The target is the bacterial thiamine biosynthesis protein ThiS.

Target sequence: MNELSIVLNGESFKLNKQVSITELFKVLDLSSKFMAVEINDEIIFRSSWDSYLINENDKVELVRAIGGG

Starting nanobody, numbered sequentially along the chain: QVQLQESGGGLVQPGGSLRLSCAASGRTSSIIGMSWFRQAPGKEREFVATAEWSDDSTFYADSVQGRFTVSRDNAKNTVYLQMNSLKPEDTAVYYCAIGVRLSSGRQKTYWGQGTQVTVSS

In silico complex, binder last:
Amino acid sequence: MNELSIVLNGESFKLNKQVSITELFKVLDLSSKFMAVEINDEIIFRSSWDSYLINENDKVELVRAIGGG
Amino acid sequence: QVQLQESGGGLVQPGGSLRLSCAASGRTSSIIGMSWFRQAPGKEREFVATAEWSDDSTFYADSVQGRFTVSRDNAKNTVYLQMNSLKPEDTAVYYCAIGVRLSSGRQKTYWGQGTQVTVSS
Repeated sequence: MNELSIVLNGESFKLNKQVSITELFKVLDLSSKFMAVEINDEIIFRSSWDSYLINENDKVELVRAIGGG
Repeated sequence: QVQLQESGGGLVQPGGSLRLSCAASGRTSSIIGMSWFRQAPGKEREFVATAEWSDDSTFYADSVQGRFTVSRDNAKNTVYLQMNSLKPEDTAVYYCAIGVRLSSGRQKTYWGQGTQVTVSS
């Protein structure tokens, strides 16, 4: 059983398994093209996304550009 | 420890250009990358651009793509944000952030104090 809970953009979120940041975007069905990622108040750069495993209780912030539409 | 100093902000008319600088000092031997963010009054901070040290790739927010360019000066530990075709919507405090890898293997982010950009006629 590898379920874990995180805080995603300020809200509790459950994952049914441990995932990398890259896999998180797939779980959420979100494009990462215009986003930055902060985990526990640190920016995690794209070069680390494939290998960075998200842990229980991580505070995950997906920071997007708020464009005109 | 790393300290960042942004500069280059100011008042400019719509359609104008500015070049922001972010100079890093201190323990900069293991830079992972550098990003620009911005925050307008009453709004959430938003991503603007990032530069990755590993492969020199750059990434931009949709709202600035084609107008803003990130570049770096390898000798000075300095990153620039060239902002062209500025619009009133670009008005914000611009922050740079640098990521470094510590000897422990952990990543650490340092933030600058911000520089104001105002686009108004």

All structures and binding outcomes here were predicted by a model, and none was measured experimentally.

## Mutant 1: Q107L and T109K

The CDR3 mutations Q107L and T109K greatly reduced predicted binding. Q107 had hydrogen-bonded to target S48, while T109 had packed against and hydrogen-bonded to target E42 and I43. The model could not place the mutant reliably, although lysine might have seemed a natural partner for E42.

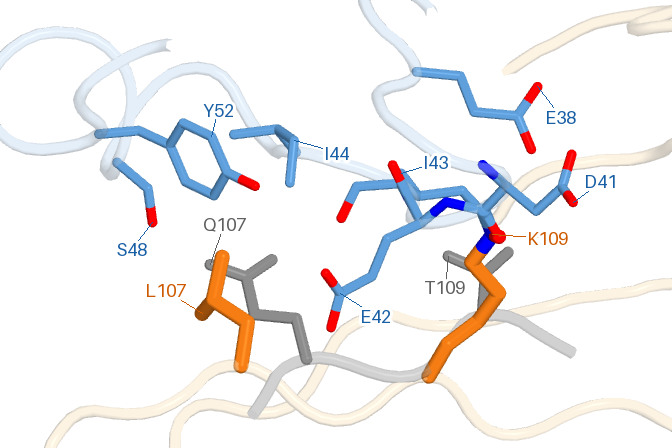
Q107L and T109K near target E42, I43 and S48, with old side chains gray, new ones orange and target residues blue. The close-ups each come from a single predicted structure, whose polar contacts are dashed; the text follows the consensus of the predictions, so the two can differ.

## Mutant 2: I32L and T109R

Combining I32L in CDR1 with T109R gave a far poorer predicted binder. I32 had rested on target F45, and no dependable pose showed what leucine did there. A long, basic side chain may have fitted badly in place of threonine, but neither mutation was tested alone.

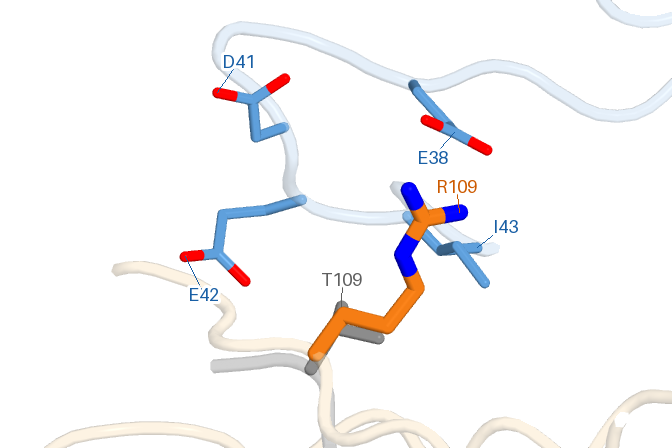
T109R, laid onto the earlier pose, near target E38, D41, E42 and I43.

## Mutant 3: I32P and S54R

The calculation strongly disfavored I32P with S54R in CDR2, leaving the binding mode uncertain. Proline could have distorted the loop facing target F45, or arginine could have been too bulky where serine had only grazed target S47.

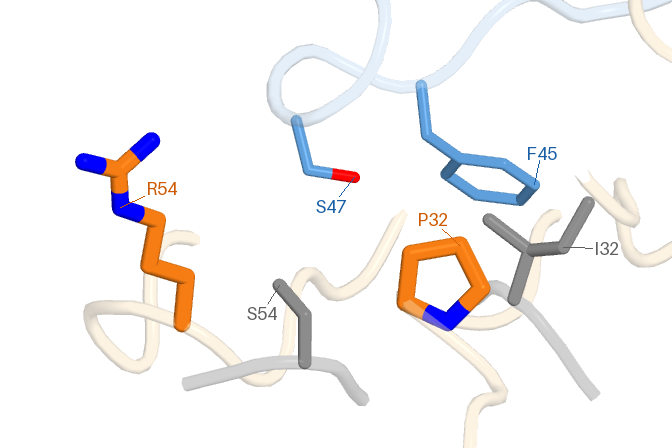
I32P and S54R near target F45 and S47.

## Mutant 4: G33L and G99L

With G33L in CDR1 and G99L in CDR3, binding became much less likely by the model, which settled on no clear arrangement. Both glycines had lain at the edge of target F45. Leucines may have filled space that the ring needed.

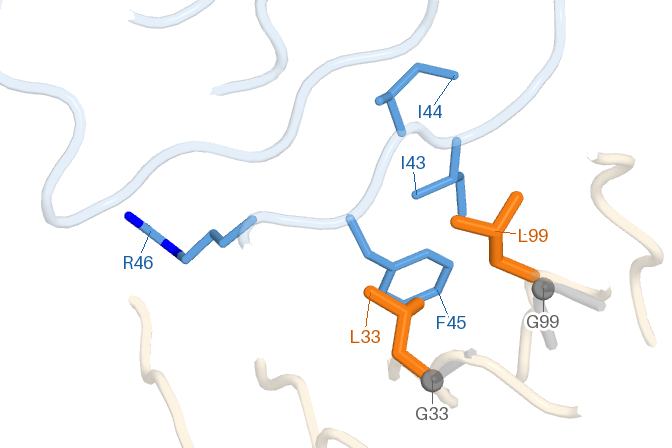
G33L and G99L, laid onto the earlier pose, near target I43, I44, F45 and R46.

## Mutant 5: I32T and S35R

Predicted binding fell sharply with I32T and S35R, both in CDR1, and no convincing complex emerged. Threonine offered target F45 less nonpolar surface, while arginine brought bulk and charge to a position bordering target I43 and F45. Either could have been responsible. The starting design remained the current lead.

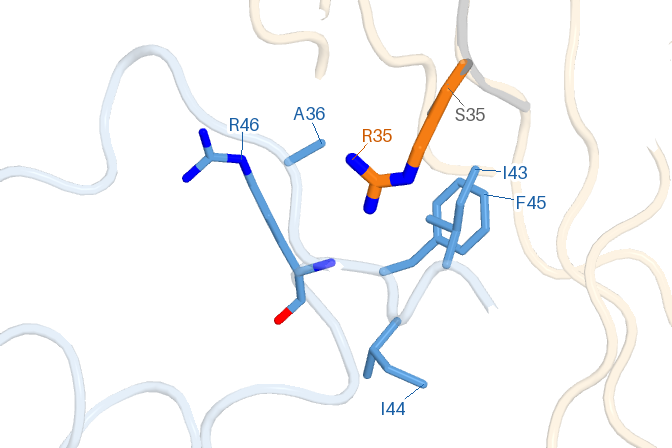
S35R, laid onto the earlier pose, near target A36, I43 and F45.

## Mutant 6: E52D and R101K

E52D in CDR2 and R101K in CDR3 improved predicted binding, and this mutant became the current lead. The shorter D52 kept its contact with target F45 and its hydrogen bond to the R46 backbone, but gave up R46 packing and a bond to S47. K101 bonded to the target S47 backbone, whereas arginine had only brushed S48.

The whole nanobody also shifted. Its S35 now packed on target I43, its framework F37 moved from target A36 and V63 to E38 and D41, and its R45 lost a salt bridge with target E38. The gain may have come from this reseating rather than any one bond.

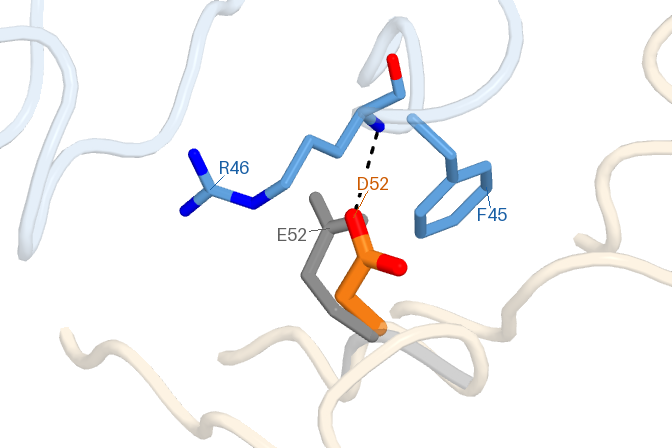
E52D near target F45 and R46, with the old binder laid onto the new pose.

## Mutant 7: F59I

F59I alone, in CDR2, gave a better predicted binder and was carried forward. Phenylalanine had covered target F34, M35, A36 and A65; isoleucine kept the first three and exchanged A65 for V63. Binder D52 also gained packing on target R46, and binder D62 on target I66. A compact, branched side chain apparently suited this hydrophobic patch better than a ring.

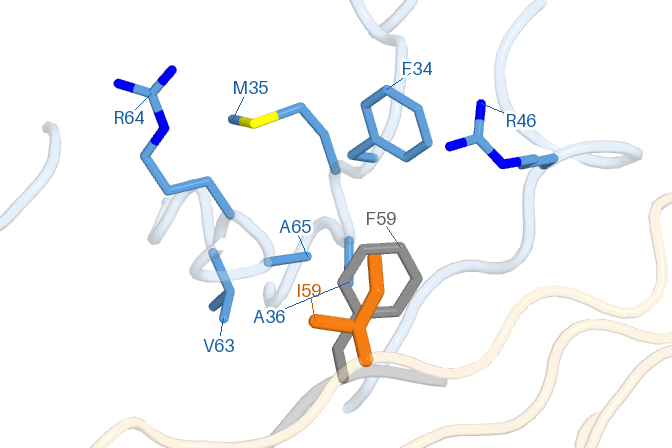
F59I near target F34, M35, A36, V63 and A65.

## Mutant 8: K101R and T109I

The pair K101R and T109I was disfavored by the calculation. R101 kept the bond to the target S47 backbone and added bonds to S47 and S48. I109, however, traded threonine's hydrogen bond to target E42 for packing on F45, and binder F37 and R45 lost their contacts around target D41 and E42. Weaker engagement of this acidic stretch may have outweighed the new bonds.

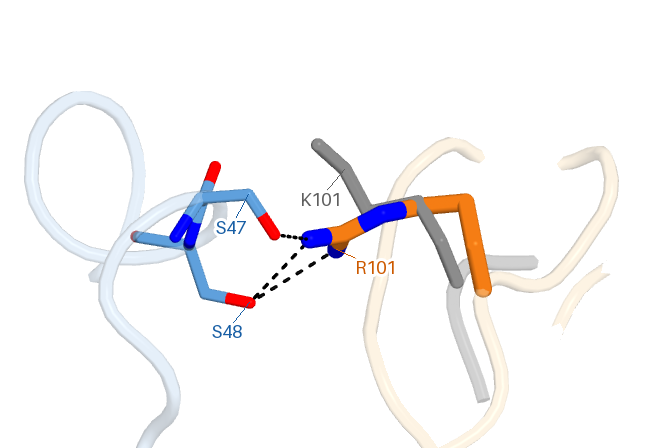
K101R near target S47 and S48.

## Mutant 9: S35Y and Q107N

S35Y with Q107N was far less likely to bind, by the model, and could not be positioned with confidence. In the current lead, Q107 hydrogen-bonded to target S48 and the backbone of I43 and F45, and packed on I44. Asparagine may have been too short for this network, or tyrosine too large where S35 met target I43.

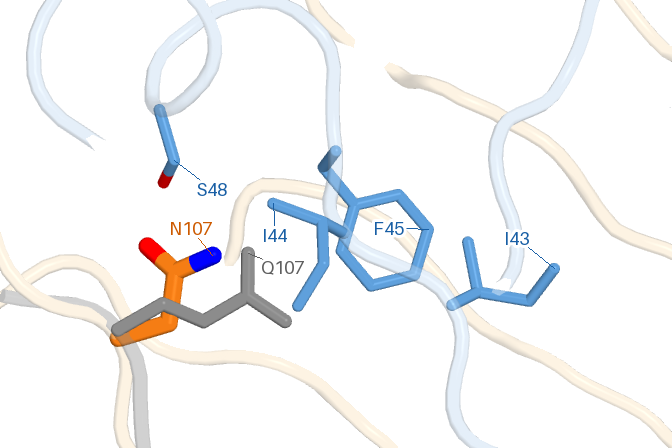
Q107N, laid onto the earlier pose, near target I43, I44, F45 and S48.

## Mutant 10: G99D and Q107D

G99D and Q107D together reduced predicted binding severely, with no reliable pose. Aspartate at 99 would put a charge beside the nonpolar target F45. At 107 it lacked both glutamine's reach and the amide that can donate hydrogen bonds to backbone carbonyls.

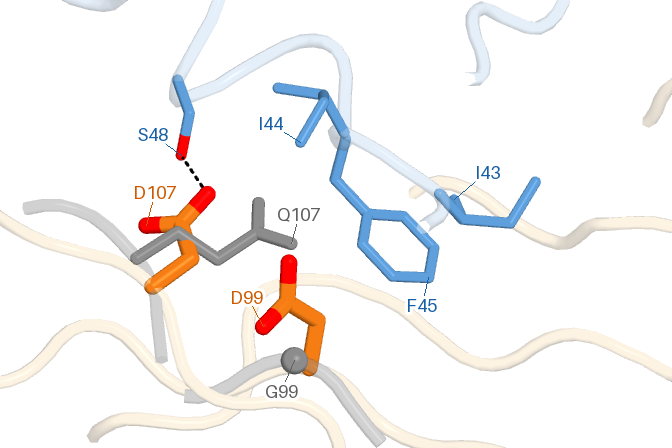
G99D and Q107D near target I43, I44, F45 and S48.

## Mutant 11: I32L and D52L

A much poorer predicted binder resulted from I32L and D52L, and its placement was unresolved. Both original residues had contacted target F45. Leucine at 52 could not reproduce the carboxylate's hydrogen bond to the target R46 backbone, a plausible but unproven cause.

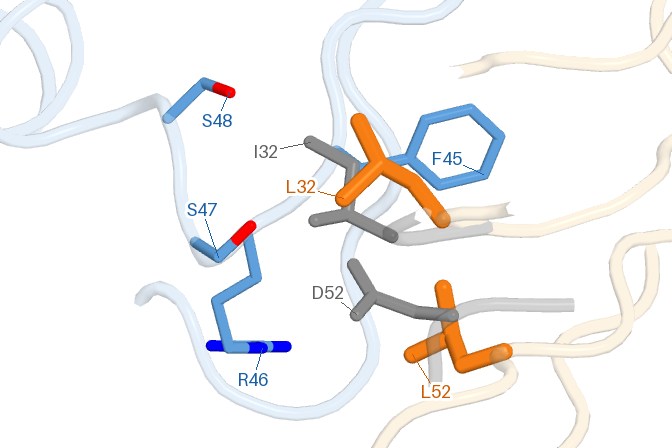
I32L and D52L near target F45, R46, S47 and S48.

## Mutant 12: A51V and D55E

The CDR2 mutations A51V and D55E lowered predicted binding. Position 51 made only marginal contact with target F45 in either form. D55 had formed a salt bridge with target R46, whereas E55 merely packed against it, suggesting that the longer side chain misplaced the charge.

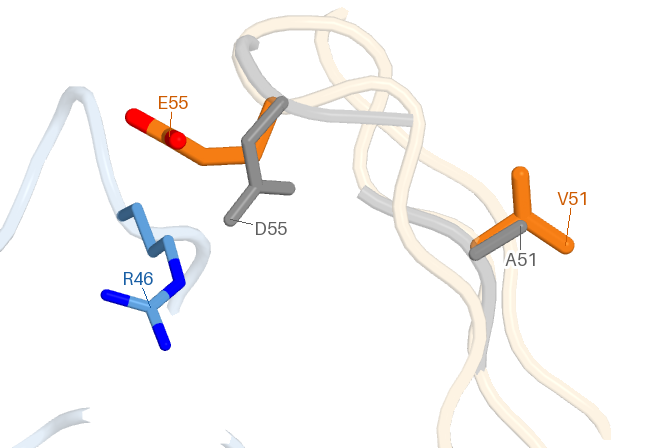
A51V and D55E near target R46.

## Mutant 13: Q107L

Q107L on its own was heavily disfavored by the calculation and yielded no trustworthy complex. Leucine is close to glutamine in size but cannot hydrogen-bond through its side chain to target I43, F45 or S48. Those bonds therefore appeared central, and changing Q107 might also have sufficed to explain mutants 1, 9 and 10.

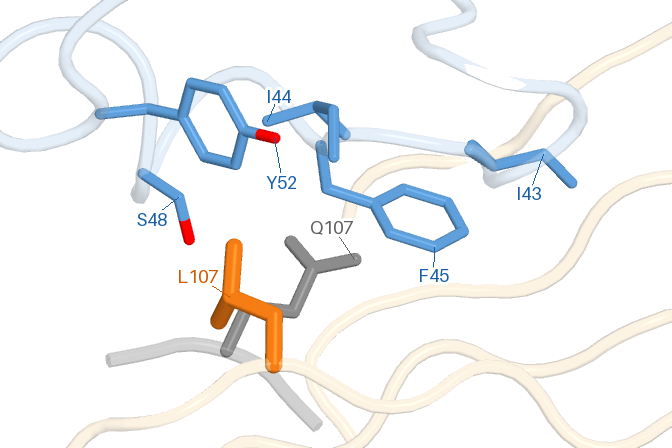
Q107L near target I43, I44, F45, S48 and Y52.

## Mutant 14: I59W

Predicted binding was reduced by I59W. Tryptophan kept target F34 but left M35, A36 and V63 for R46, A65, I66 and G67. Binder T58 and Y60 gained backbone hydrogen bonds to the target's tail, while binder F37, F47 and D52 lost packing on target D41, V63 and R46, respectively. Like phenylalanine, the larger ring seemed to fit the patch less well than isoleucine.

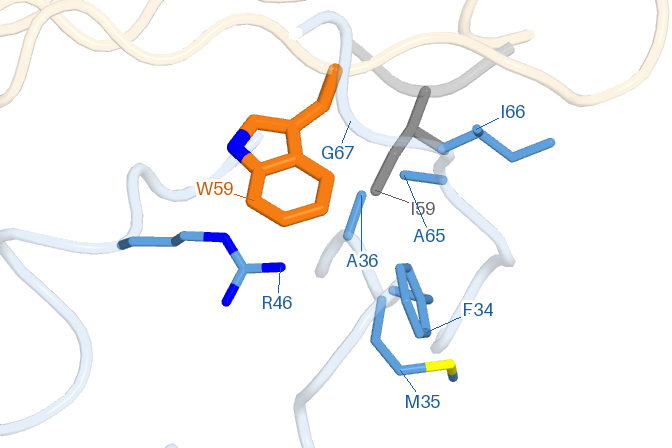
I59W near target F34, M35, A36, R46, A65 and I66.

## Mutant 15: I32L and I98S

I32L with I98S in CDR3 was favored by the calculation and became the current lead. L32 packed on target F45 as isoleucine had, and S98 only skimmed that ring, where I98 had made no consistent target contact. Elsewhere, binder R106 gained hydrogen bonds to target Y52 and the L53 backbone, and Q107 gained packing on Y52, although binder D62 left target I66.

Serine may have let CDR3 settle differently, but the two mutations were not separated. Since L32 was tolerated here, its partners were the likelier problem in mutants 2 and 11.

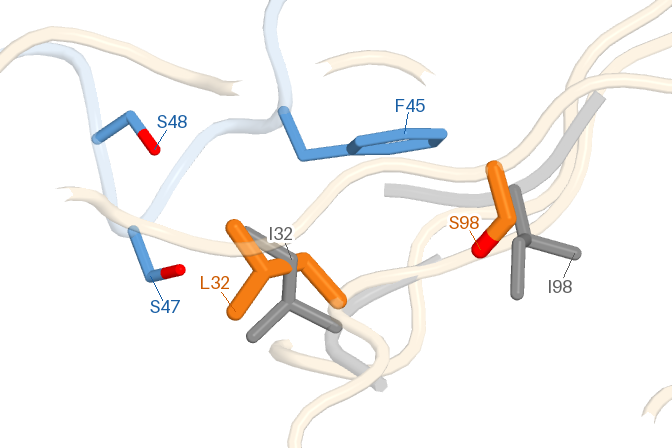
I32L and I98S near target F45, S47 and S48.

## Mutant 16: G33S and T109Q

G33S and T109Q made binding far less likely by the model, which found no secure pose. Serine added a side chain close to target F45, and glutamine may have been too long to copy threonine's packing and hydrogen bond at target E42.

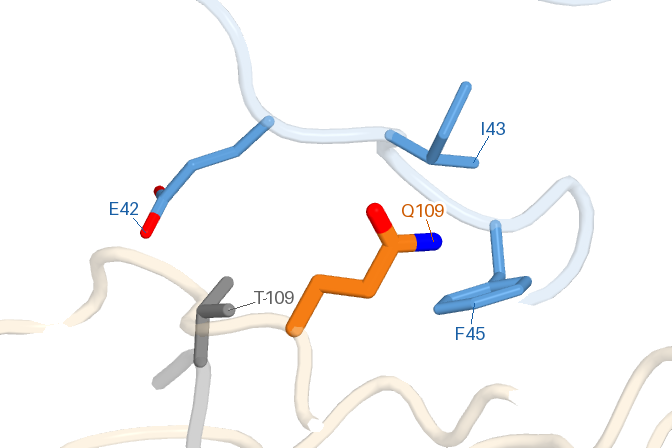
T109Q near target E42, I43 and F45.

## Mutant 17: D52Y and S57R

Predicted binding dropped steeply with D52Y and S57R in CDR2, and the complex was poorly defined. S57 had made no lasting target contact. Tyrosine, like leucine earlier, removed the carboxylate that bonded to the target R46 backbone, making position 52 the more obvious suspect.

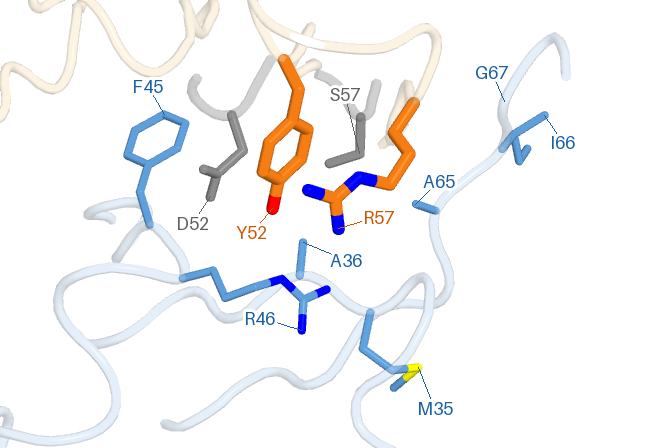
D52Y and S57R near target F45, R46 and A65.

## What the predictions favor

The best design was mutant 15, carrying I32L, E52D, F59I, I98S and R101K. It was a far better predicted binder than the start, with a moderately confident interface.

Final sequence: QVQLQESGGGLVQPGGSLRLSCAASGRTSSILGMSWFRQAPGKEREFVATADWSDDSTIYADSVQGRFTVSRDNAKNTVYLQMNSLKPEDTAVYYCASGVKLSSGRQKTYWGQGTQVTVSS

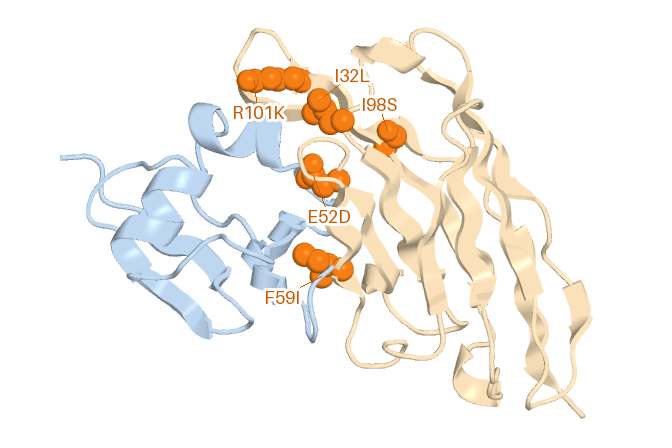
The final complex, with the target pale blue, the nanobody pale orange and the mutated side chains as orange spheres.

The predictions favored glutamine at binder position 107, bonding to target S48 and the I43 and F45 backbone, and isoleucine at 59, on the patch formed by target F34, M35, A36 and V63. These were the two preferences isolated by single mutations.

The paired mutations suggested the rest. Target F45 suited an aliphatic residue at binder 32, with small neighbors at 33, 35, 98 and 99, while framework F37 and F47 covered target I43. Short acids at binder 52 and 55 engaged the backbone and charge of target R46. Binder K101 bonded to target S47, R106 to Y52 and L53, and T109 to E42.

The calculation argued against replacing Q107 or T109, placing rings at 59, crowding target F45, removing the acid at 52 or lengthening the one at 55.